# Fitting an antibody Fv to a PilZ domain protein

The target was a PilZ domain-containing protein from Solirubrobacterales, possibly one domain of a longer chain. Its binding site lay along a helix near the C-terminus and took in several neighbouring loops. The binder was an antibody Fv, numbered here sequentially along each chain.

Target sequence: MSVMAQSRAPKADVALSCILRRSVGSPIPAQTLEVGPRGMQVRSQRPLSLDETVGFELPDLGIRVCGRARVLRVDRSTVYALRFEGLPDPMIRRLHALATSRR

Starting design: VH: EVQLLESGPELVRLGASVKVSCKASGYTFTDGFMYWVKQSHGKSLEWIGYIAPSTGLTSYNQKFKGKATLTVDKSSSTAFMHLNSLTSEDSAVYYCARDDDDDFDGIDDLYWGQGTSVTVSS VL: DIVMTQAAPSVPVTPGESVSISCRSSKSLLDFTGESFLYWFLQRPGQSPQLLIYRASNRASGVPDRFSGSGSGTAFTLRISKVEAEDVGVYYCMQGYYIPKTFGGGTKLDVK

The predicted pose of the binder on its target:
């Protein structure tokens, strides 16, 4: 079950710059394929492991949306489904607005 | 002129279910979020969760997952909260409250229903 | 869950005096823009709650300017200048940043 398939949460097919971060090492550039209030699908420049939790940042939304996300699924080579964990409510609202109004 | 009219008082038996309604008027129902809040007699407020009528997106206080289910009917501009497996601890006043969707700045106004008293008896 | 603490369960006041009500959060409510997602509500006897202050210091529509909020991060204050008899009720703080949203225990304004 993916985060996107499990809920009524909307999503947008949008390519946004994304930075993924582990506790050590260089930031990992990535790009979104889909984004919604509960999670995102990304193409990552470095391999991610199933169940791994990473930091993320989406700087291109007019505000900085950042937090923690868990790798739920490896969709194909370099493409991963991530579920947000503990995202603050204002950030959830921004992602909901993006997904529903393309605003 | 935003108005939220909740359903009337409920006296229900232990173990039963109840569905509280919240009829909205004076604004576009699919804008913003509908909150539900519990207040036990003489106690503080507890946030139950919200639903975005536009998409059906819900967010629940973990304490109320499995107890409360939030839904909407867009055609009647009505929000609903279903409470199951009622116990005496579910006796409270339940409020709906409308939060307009102002972008990422969060709540800047709230319009409240009048409250629905739910009393659970054995 | 984020604990919101209102240390005073009631505050006595004489009409015309000023009063302050305190609220503390167990975790910072600041976002990246420097706004604190702290809200103040008044519940008058027999009524639904009413939003007074949003994001720590902004008055909601229709709220008299004798109500003001201050504070940031984890410590907040609601100030009511020149208290009127109609200000009787219970004042709640709420944090609106983390899920679940959580309320303080309330502070009753005891107008003599």
């Amino acid at each position: 079950m993916s985060v996107m398939a499990q809920s009524r949460a909307p999503k947008a097919d949008v390519a946004l710059s994304c930075i993924l971060r582990r506790s050590v090492g260089s930031p990992i550039p990535a790009q979104t394929l889909e984004v919604g209030p509960r999670g995102m699908q990304v193409r990552s420049q470095r391999p991610l492991s199933l169940d791994e939790t990473v930091g993320f940042e989406l700087p291109d939304l007019g505000i900085r949306v950042c937090g923690r996300a868990r790798v739920l699924r490896v969709d194909r080579s370099t493409v991963y489904a991530l579920r947000f964990e503990g995202l603050p409510d204002p950030m959830i609202r921004r992602l909901h607005a993006l997904a529903t109004s393309r605003r | 002129e935003v108005q939220l009219l909740e359903s009337g008082p409920e006296l229900v038996r232990l173990g039963a279910s109840v569905k509280v309604s919240c009829k909205a008027s004076g604004y576009t129902f699919t804008d913003g979020f509908m909150y539900w809040v519990k207040q036990s007699h003489g106690k503080s407020l507890e946030w139950i969760g919200y639903i975005a009528p536009s998409t059906g997106l819900t967010s629940y206080n973990q304490k109320f997952k499995g107890k409360a289910t939030l839904t909407v009917d867009k055609s009647s501009s009505t929000a609903f909260m279903h409470l199951n497996s009622l116990t005496s601890e579910d006796s409270a006043v339940y409020y709906c409250a409308r939060d307009d969707d102002d972008d990422f700045d969060g709540i800047d106004d709230l319009y409240w229903g009048q409250g629905t008293s739910v009393t659970v008896s054995s | 869950d984020i604990v919101m603490t209102q240390a005073a369960p009631s505050v006595p006041v004489t009409p015309g005096e000023s009063v302050s009500i305190s609220c503390r959060s167990s975790k910072s409510l600041l976002d990246f823009t420097g706004e604190s997602f702290l809200y103040w509500f008044l519940q008058r006897p027999g009524q639904s709650p009413q939003l007074l202050i949003y994001r720590a210091s902004n008055r909601a529509s229709g709220v008299p300017d004798r109500f003001s909020g201050s504070g940031s991060g984890t410590a907040f204050t609601l100030r009511i200048s020149k208290v009127e008899a109609e200000d009787v009720g219970v004042y709640y703080c709420m944090q609106g940043y983390y899920i679940p949203k959580t309320f303080g225990g309330g502070t009753k304004l005891d107008v003599k």

The helix presented target D89, P90, R93 and H96, flanked by target loops carrying A9, P10, P37, R38, I63 and R64. All structures and effects on binding described here are a prediction model's best guesses, and none was measured. Each trial was made on the working design, the best one so far, and compared with it.

## The loops facing the target helix

Trial 1 combined heavy L57E/F104V. Heavy L57, in CDR-H2, had packed against target A9, P37, R38 and H96, while heavy F104, in CDR-H3, had rested on target I63 and R94. Predicted affinity fell sharply, and the variant could not be placed reliably. A buried glutamate at 57 or the smaller side chain at 104 might have been responsible, but the two were not separated.

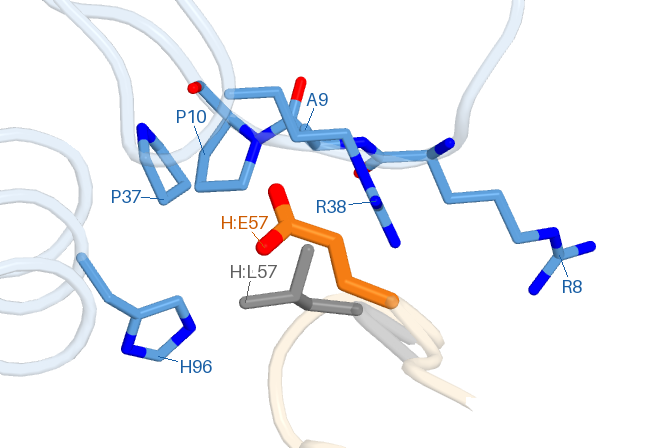
Heavy L57E overlaid on the earlier pose near target P37, R38 and H96, with the old side chain gray, the new one orange and target residues blue. Dashes in these pictures mark polar contacts in a single prediction; the text goes by what most predictions agree on, which may be fewer bonds.

In trial 2, heavy F33Y/T55I changed two neighbours of target H96. Heavy F33, in CDR-H1, had lain against target R93 and H96. Heavy T55, in CDR-H2, had touched target P10 and H96 and hydrogen-bonded to the histidine. The pair was expected to reduce affinity greatly. No dependable pose emerged, so crowding by the added tyrosine hydroxyl and loss of the threonine's hydrogen bond both remained possible causes.

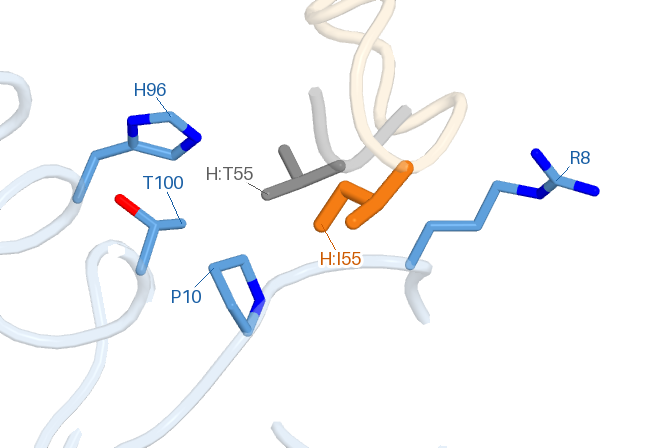
Heavy T55I superimposed on the earlier pose, beside target P10, H96 and T100.

Trial 3 made heavy Y35F, removing the hydroxyl from a CDR-H1 tyrosine that had hydrogen-bonded to target R93. Predicted affinity fell, and the binding arrangement became uncertain. Since the ring was retained, the hydroxyl probably mattered as a polar partner for the arginine.

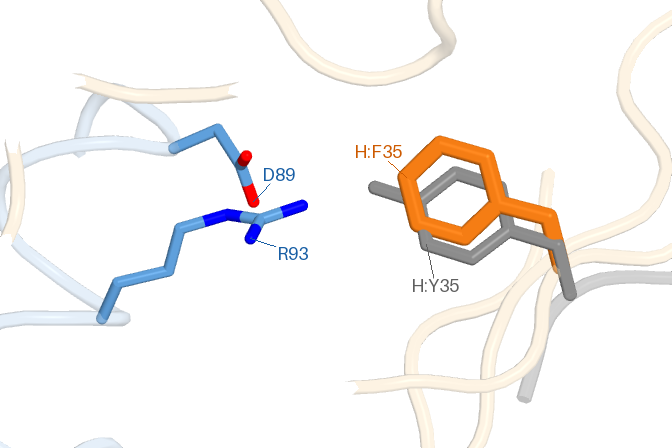
Heavy Y35F with target D89 and R93.

Trial 4 introduced light F37M/I99F. Light F37, in CDR-L1, had packed on target P90, and light I99, in CDR-L3, on target D89. A steep fall in predicted affinity followed, with no trustworthy pose. Methionine lacks the flat face that suits a proline ring, and phenylalanine may have been too bulky beside the aspartate, though either could have sufficed.

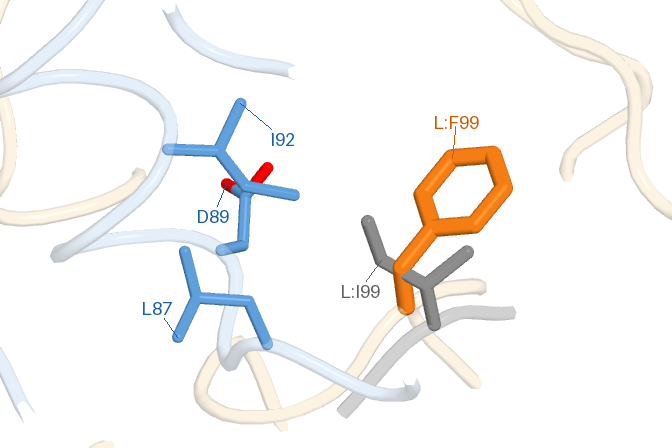
Light I99F laid onto the earlier pose, near target L87, D89 and I92.

Trial 5 took heavy T55I alone, at the threonine that had contacted target P10 and hydrogen-bonded to target H96. By itself it was expected to reduce affinity greatly, and the complex was again unresolved. Isoleucine keeps threonine's branching but adds bulk and has no hydroxyl, suggesting that this spot needed a small polar group. This replacement could account for trial 2, leaving the effect of heavy F33Y unknown.

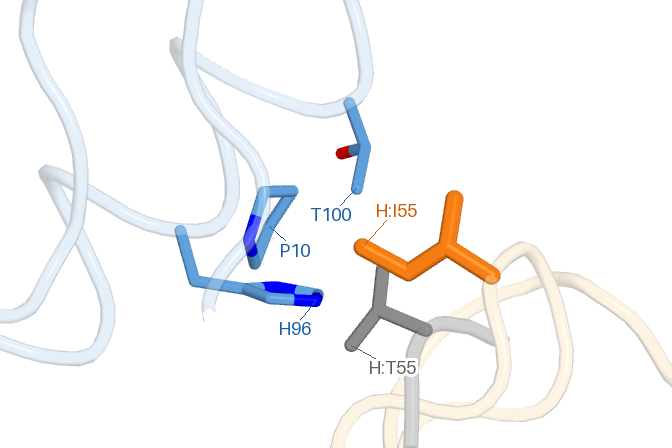
Heavy T55I next to target P10, H96 and T100.

## The heavy chain along target R38, R94 and H96

Trial 6 paired heavy T55S/T58L in CDR-H2. Heavy T55 had sat against target P10 and H96, and heavy T58 had formed a backbone hydrogen bond with target R38. Predicted affinity rose, and this became the working design. Heavy S55 kept the threonine's packing and its hydrogen bond to target H96, while heavy L58 kept the backbone bond. Serine may have fitted more easily without the methyl group, but these unchanged contacts did not explain the gain or show which replacement produced it.

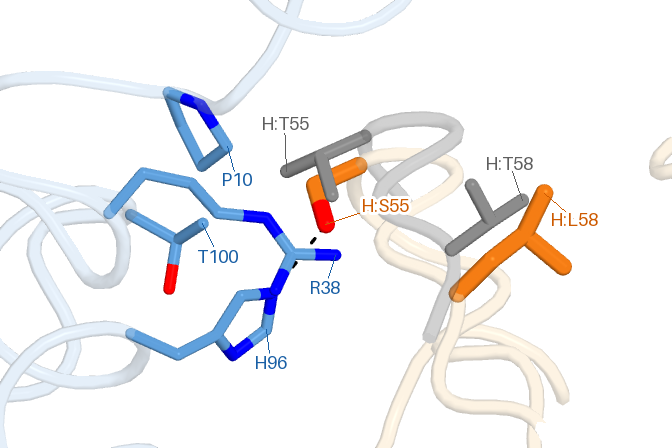
Heavy T55S/T58L with target P10, R38 and H96.

Heavy F33L/L57K followed in trial 7. Heavy F33 had covered target R93 and H96, and heavy L57 had by then been resting on target P37 and H96. Predicted affinity dropped a long way, and no convincing complex was found. Lysine brought positive charge toward target R38 and, like the earlier glutamate, put a charge on a packing surface. Losing the ring at heavy 33 could also have contributed.

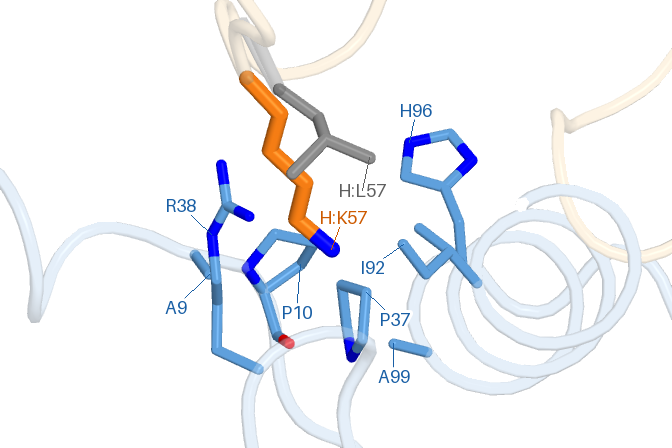
Heavy L57K overlaid on the earlier pose, among target P10, P37, R38 and H96.

Trial 8 made heavy F104W, enlarging a ring that in the working design had packed only on target R94. Predicted affinity stayed about level, so phenylalanine was kept. The tryptophan leaned on target I63 instead. Exchanging one contact for another with little effect suggested a tolerant edge of the interface.

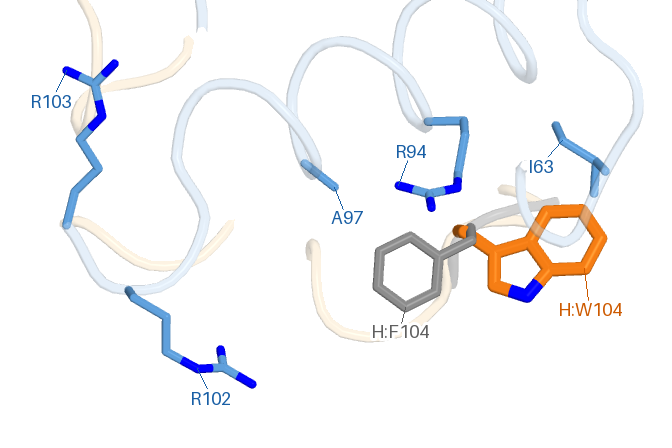
Heavy F104W near target I63, R94 and A97.

In trial 9, heavy L57F replaced the leucine that had touched target P37 and H96. This was expected to enhance affinity, and it was carried forward. Heavy F57 retained those partners and also reached target R38 and I92. The broader, uncharged ring probably filled the space between the target's loop and helix more completely than leucine had.

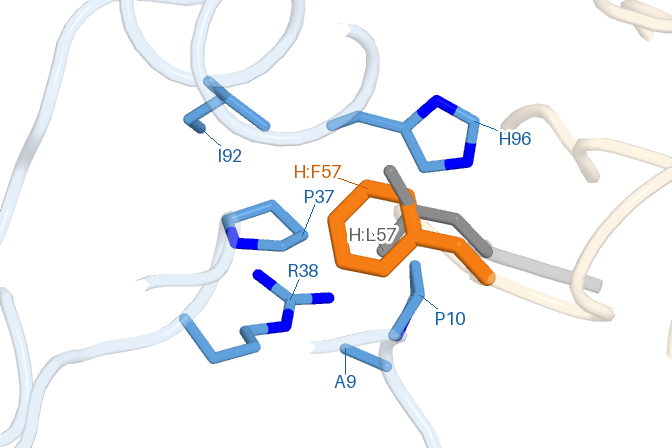
Heavy L57F among target P37, R38, I92 and H96.

## Around target D89, P90 and R93

Trial 10 made light Y97W/K101R in CDR-L3. Light Y97 had packed on target P88 and P90, with a backbone-to-backbone hydrogen bond to target D89, and light K101 had formed a salt bridge with that aspartate. Predicted affinity fell. Light W97 kept the old contacts and added target M91. Light R101 kept the salt bridge but lay close to the like charge of target R93, and heavy Y50 lost its packing on target D89. Repulsion or a small shift around the aspartate may have outweighed the added contact, although neither replacement was tested alone.

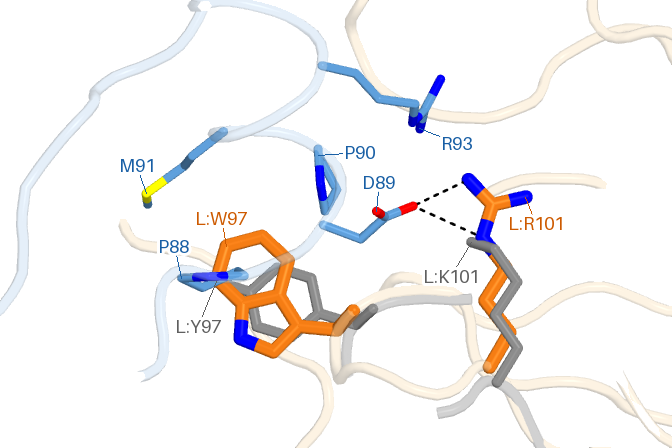
Light Y97W/K101R with target P88, D89, P90, M91 and R93.

Trial 11 joined heavy Y35R with light F37L. The tyrosine had hydrogen-bonded to target R93, and the phenylalanine had lain on target P90. Together they were expected to reduce affinity severely, and the pose was unreliable. An arginine facing another arginine was a plausible cause, consistent with the earlier sign that heavy 35 needed its hydroxyl. Light 37 also lost its ring, so the blame could not be divided.

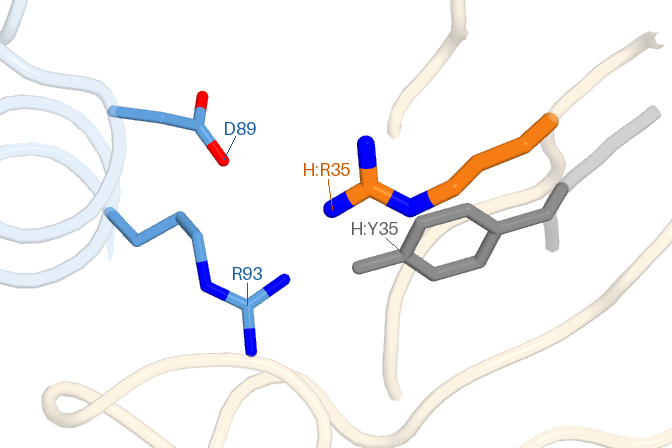
Heavy Y35R beside target D89 and R93.

In trial 12, the replacements were heavy Y50N/D103Y. Heavy Y50, in CDR-H2, had both packed on and hydrogen-bonded to target D89, whereas heavy D103, in CDR-H3, had made no stable contact. The fall in predicted affinity was large. Heavy N50 had no lasting target partner, and heavy Y103 only grazed target R94 and A97. Asparagine was probably too short to reach the aspartate, though a cost from the new tyrosine could not be excluded.

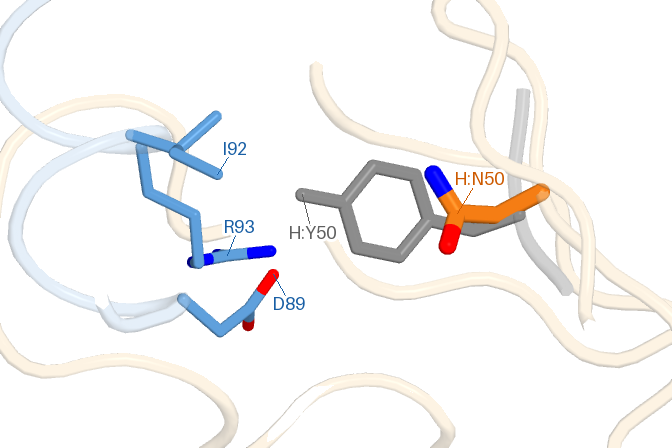
Heavy Y50N near target D89, I92 and R93.

Trial 13 made light F32D/Y97Q. Light F32, in CDR-L1, had rested on target R64, C66 and M91, while light Y97 had covered target P88 and P90 and bonded to the backbone of target D89. Predicted affinity fell steeply, with no well-defined complex. Aspartate might have paired with target R64, but removing both rings probably left too little to cover this largely nonpolar patch.

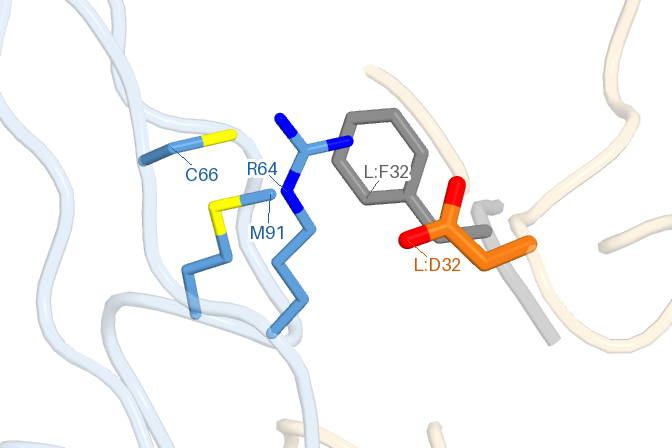
Light F32D superimposed on the earlier pose, with target R64, C66 and M91.

## The heavy CDR-H2 and CDR-H3 loops

Trial 14 combined heavy F57Q/G106E. Heavy F57 had packed against target P37, R38, I92 and H96, and heavy G106, in CDR-H3, had just brushed target R93. The variant was expected to reduce affinity greatly and could not be positioned with confidence. As in trials 1 and 7, a polar residue at heavy 57 accompanied a large loss, but always alongside another replacement. Here, giving the glycine a side chain might also have crowded or reshaped its loop.

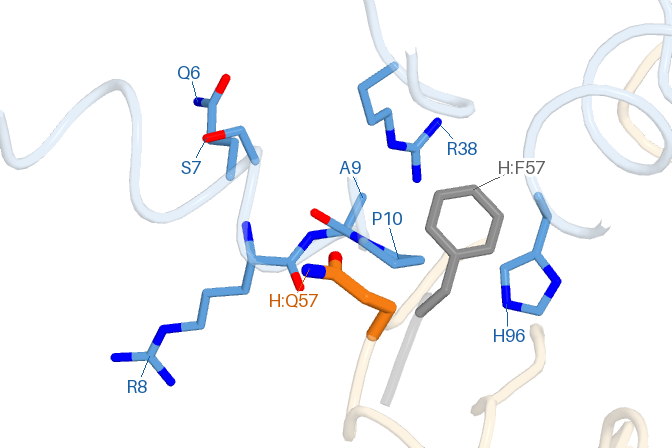
Heavy F57Q laid onto the earlier pose, near target A9, P10, R38 and H96.

Trial 15 made heavy S55Y, at the serine that had touched target P10 and hydrogen-bonded to target H96. Predicted affinity dropped sharply, and no reliable pose remained. Tyrosine has a hydroxyl, but holds it much farther from the backbone. Taken with the results for isoleucine, threonine and serine, this pointed to a tight space suited to a short hydrogen-bonding side chain.

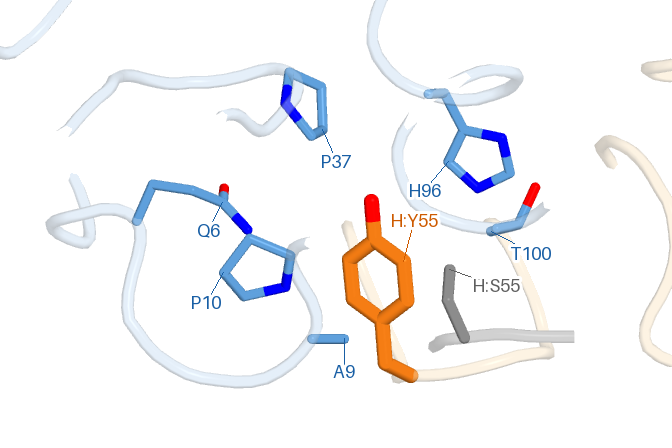
Heavy S55Y with target P10, P37, H96 and T100.

In trial 16, heavy L58T/F104E restored the original threonine and put an acid in CDR-H3. Heavy L58 had bonded to target R38 through the backbone, and heavy F104 had packed on target R94. Predicted affinity rose, and both replacements entered the working design. Heavy T58 kept the backbone bond, and heavy E104 packed on target I63. Negative charge may have suited the surroundings of target R93 and R94, but no salt bridge from the glutamate appeared, and neither replacement could be credited alone.

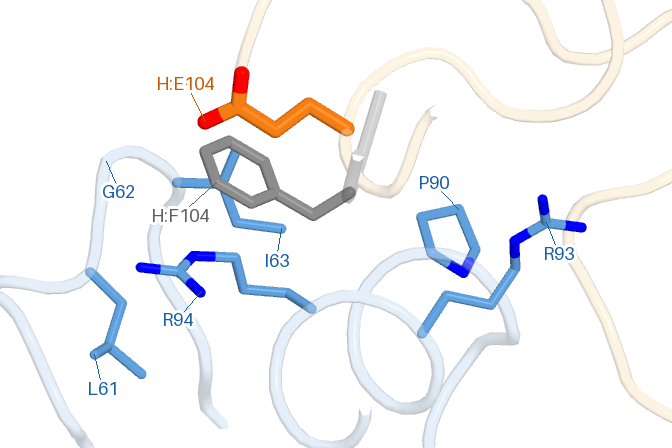
Heavy F104E near target I63, R93 and R94.

Trial 17 made heavy D103N, neutralising an aspartate that had only skimmed target R93. There was no appreciable change in predicted affinity, and the aspartate stayed. The asparagine made no persistent target contact, so the charge here seemed to contribute little.

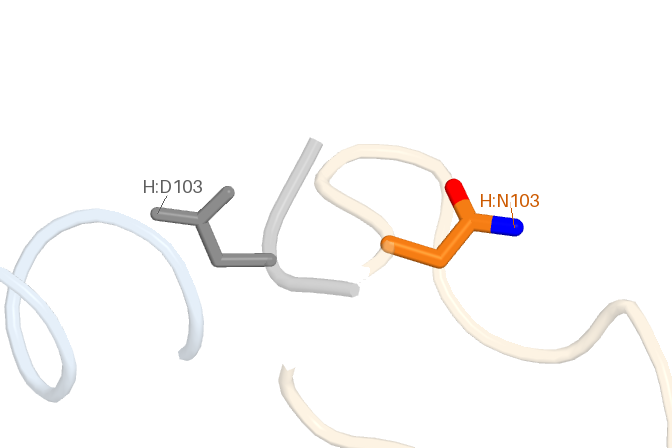
Heavy D103N, with the old binder laid onto the new pose and no target residue close enough to be drawn.

Trial 18 made heavy G56A at a CDR-H2 glycine that had lightly touched target Q6. Predicted affinity was essentially unchanged, and glycine was retained. The alanine found no consistent partner, suggesting that the loop could accommodate a methyl group without profiting from it.

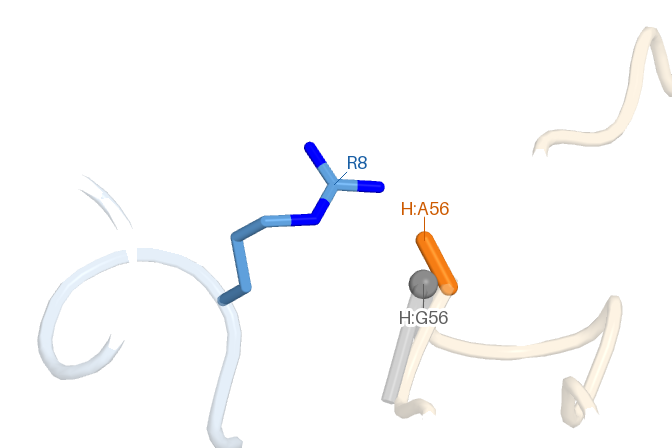
Heavy G56A near target R8.

## The whole interface

The best design came from trial 16 and differed from the start by heavy T55S/L57F/F104E. It was expected to enhance affinity greatly over the starting design, and its interface was modelled with confidence.

Final design: VH: EVQLLESGPELVRLGASVKVSCKASGYTFTDGFMYWVKQSHGKSLEWIGYIAPSSGFTSYNQKFKGKATLTVDKSSSTAFMHLNSLTSEDSAVYYCARDDDDDEDGIDDLYWGQGTSVTVSS VL: DIVMTQAAPSVPVTPGESVSISCRSSKSLLDFTGESFLYWFLQRPGQSPQLLIYRASNRASGVPDRFSGSGSGTAFTLRISKVEAEDVGVYYCMQGYYIPKTFGGGTKLDVK

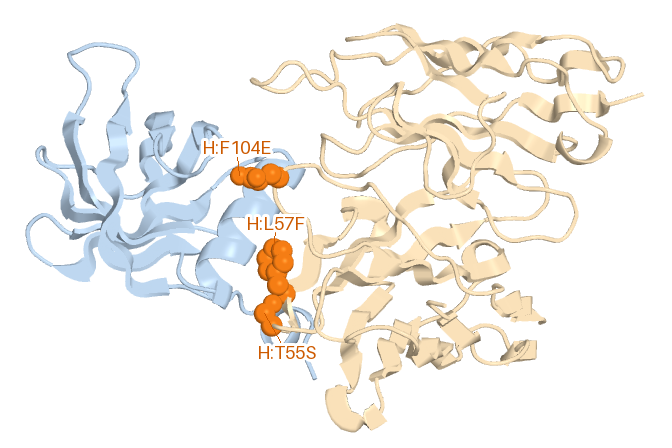
The whole final complex, with the target pale blue, the binder pale orange and the side chains that differ from the start as orange spheres.

The predictions favored a network of polar partners around target D89 and R93. Heavy Y50 and light K101 met the aspartate with a hydrogen bond and a salt bridge, and light I99 packed against it. Heavy Y35 and D99 gave the arginine a hydrogen bond and a salt bridge, with heavy F33 alongside. The hydroxyl of heavy Y35 was the best-supported part of this network, having been removed on its own.

Near target H96, the predictions favored a small hydroxyl-bearing residue at heavy 55 and phenylalanine at heavy 57, which finally spanned target A9, P10, P37, R38, I92 and H96. Heavy 58 held target R38 through the backbone with either threonine or leucine. Aromatic rings at light 32, 37 and 97 covered the patch around target P88, P90 and M91, although the evidence for each came from paired replacements. Heavy 104 accepted a large ring or an acid, while heavy 56 and 103 tolerated conservative replacements.

The predictions argued most directly against bulk at heavy 55 and loss of the hydroxyl at heavy 35. Less certainly, they disfavored polar or charged residues at heavy 57, a short side chain at heavy 50, removal of the light-chain rings, and added positive charge close to target R93.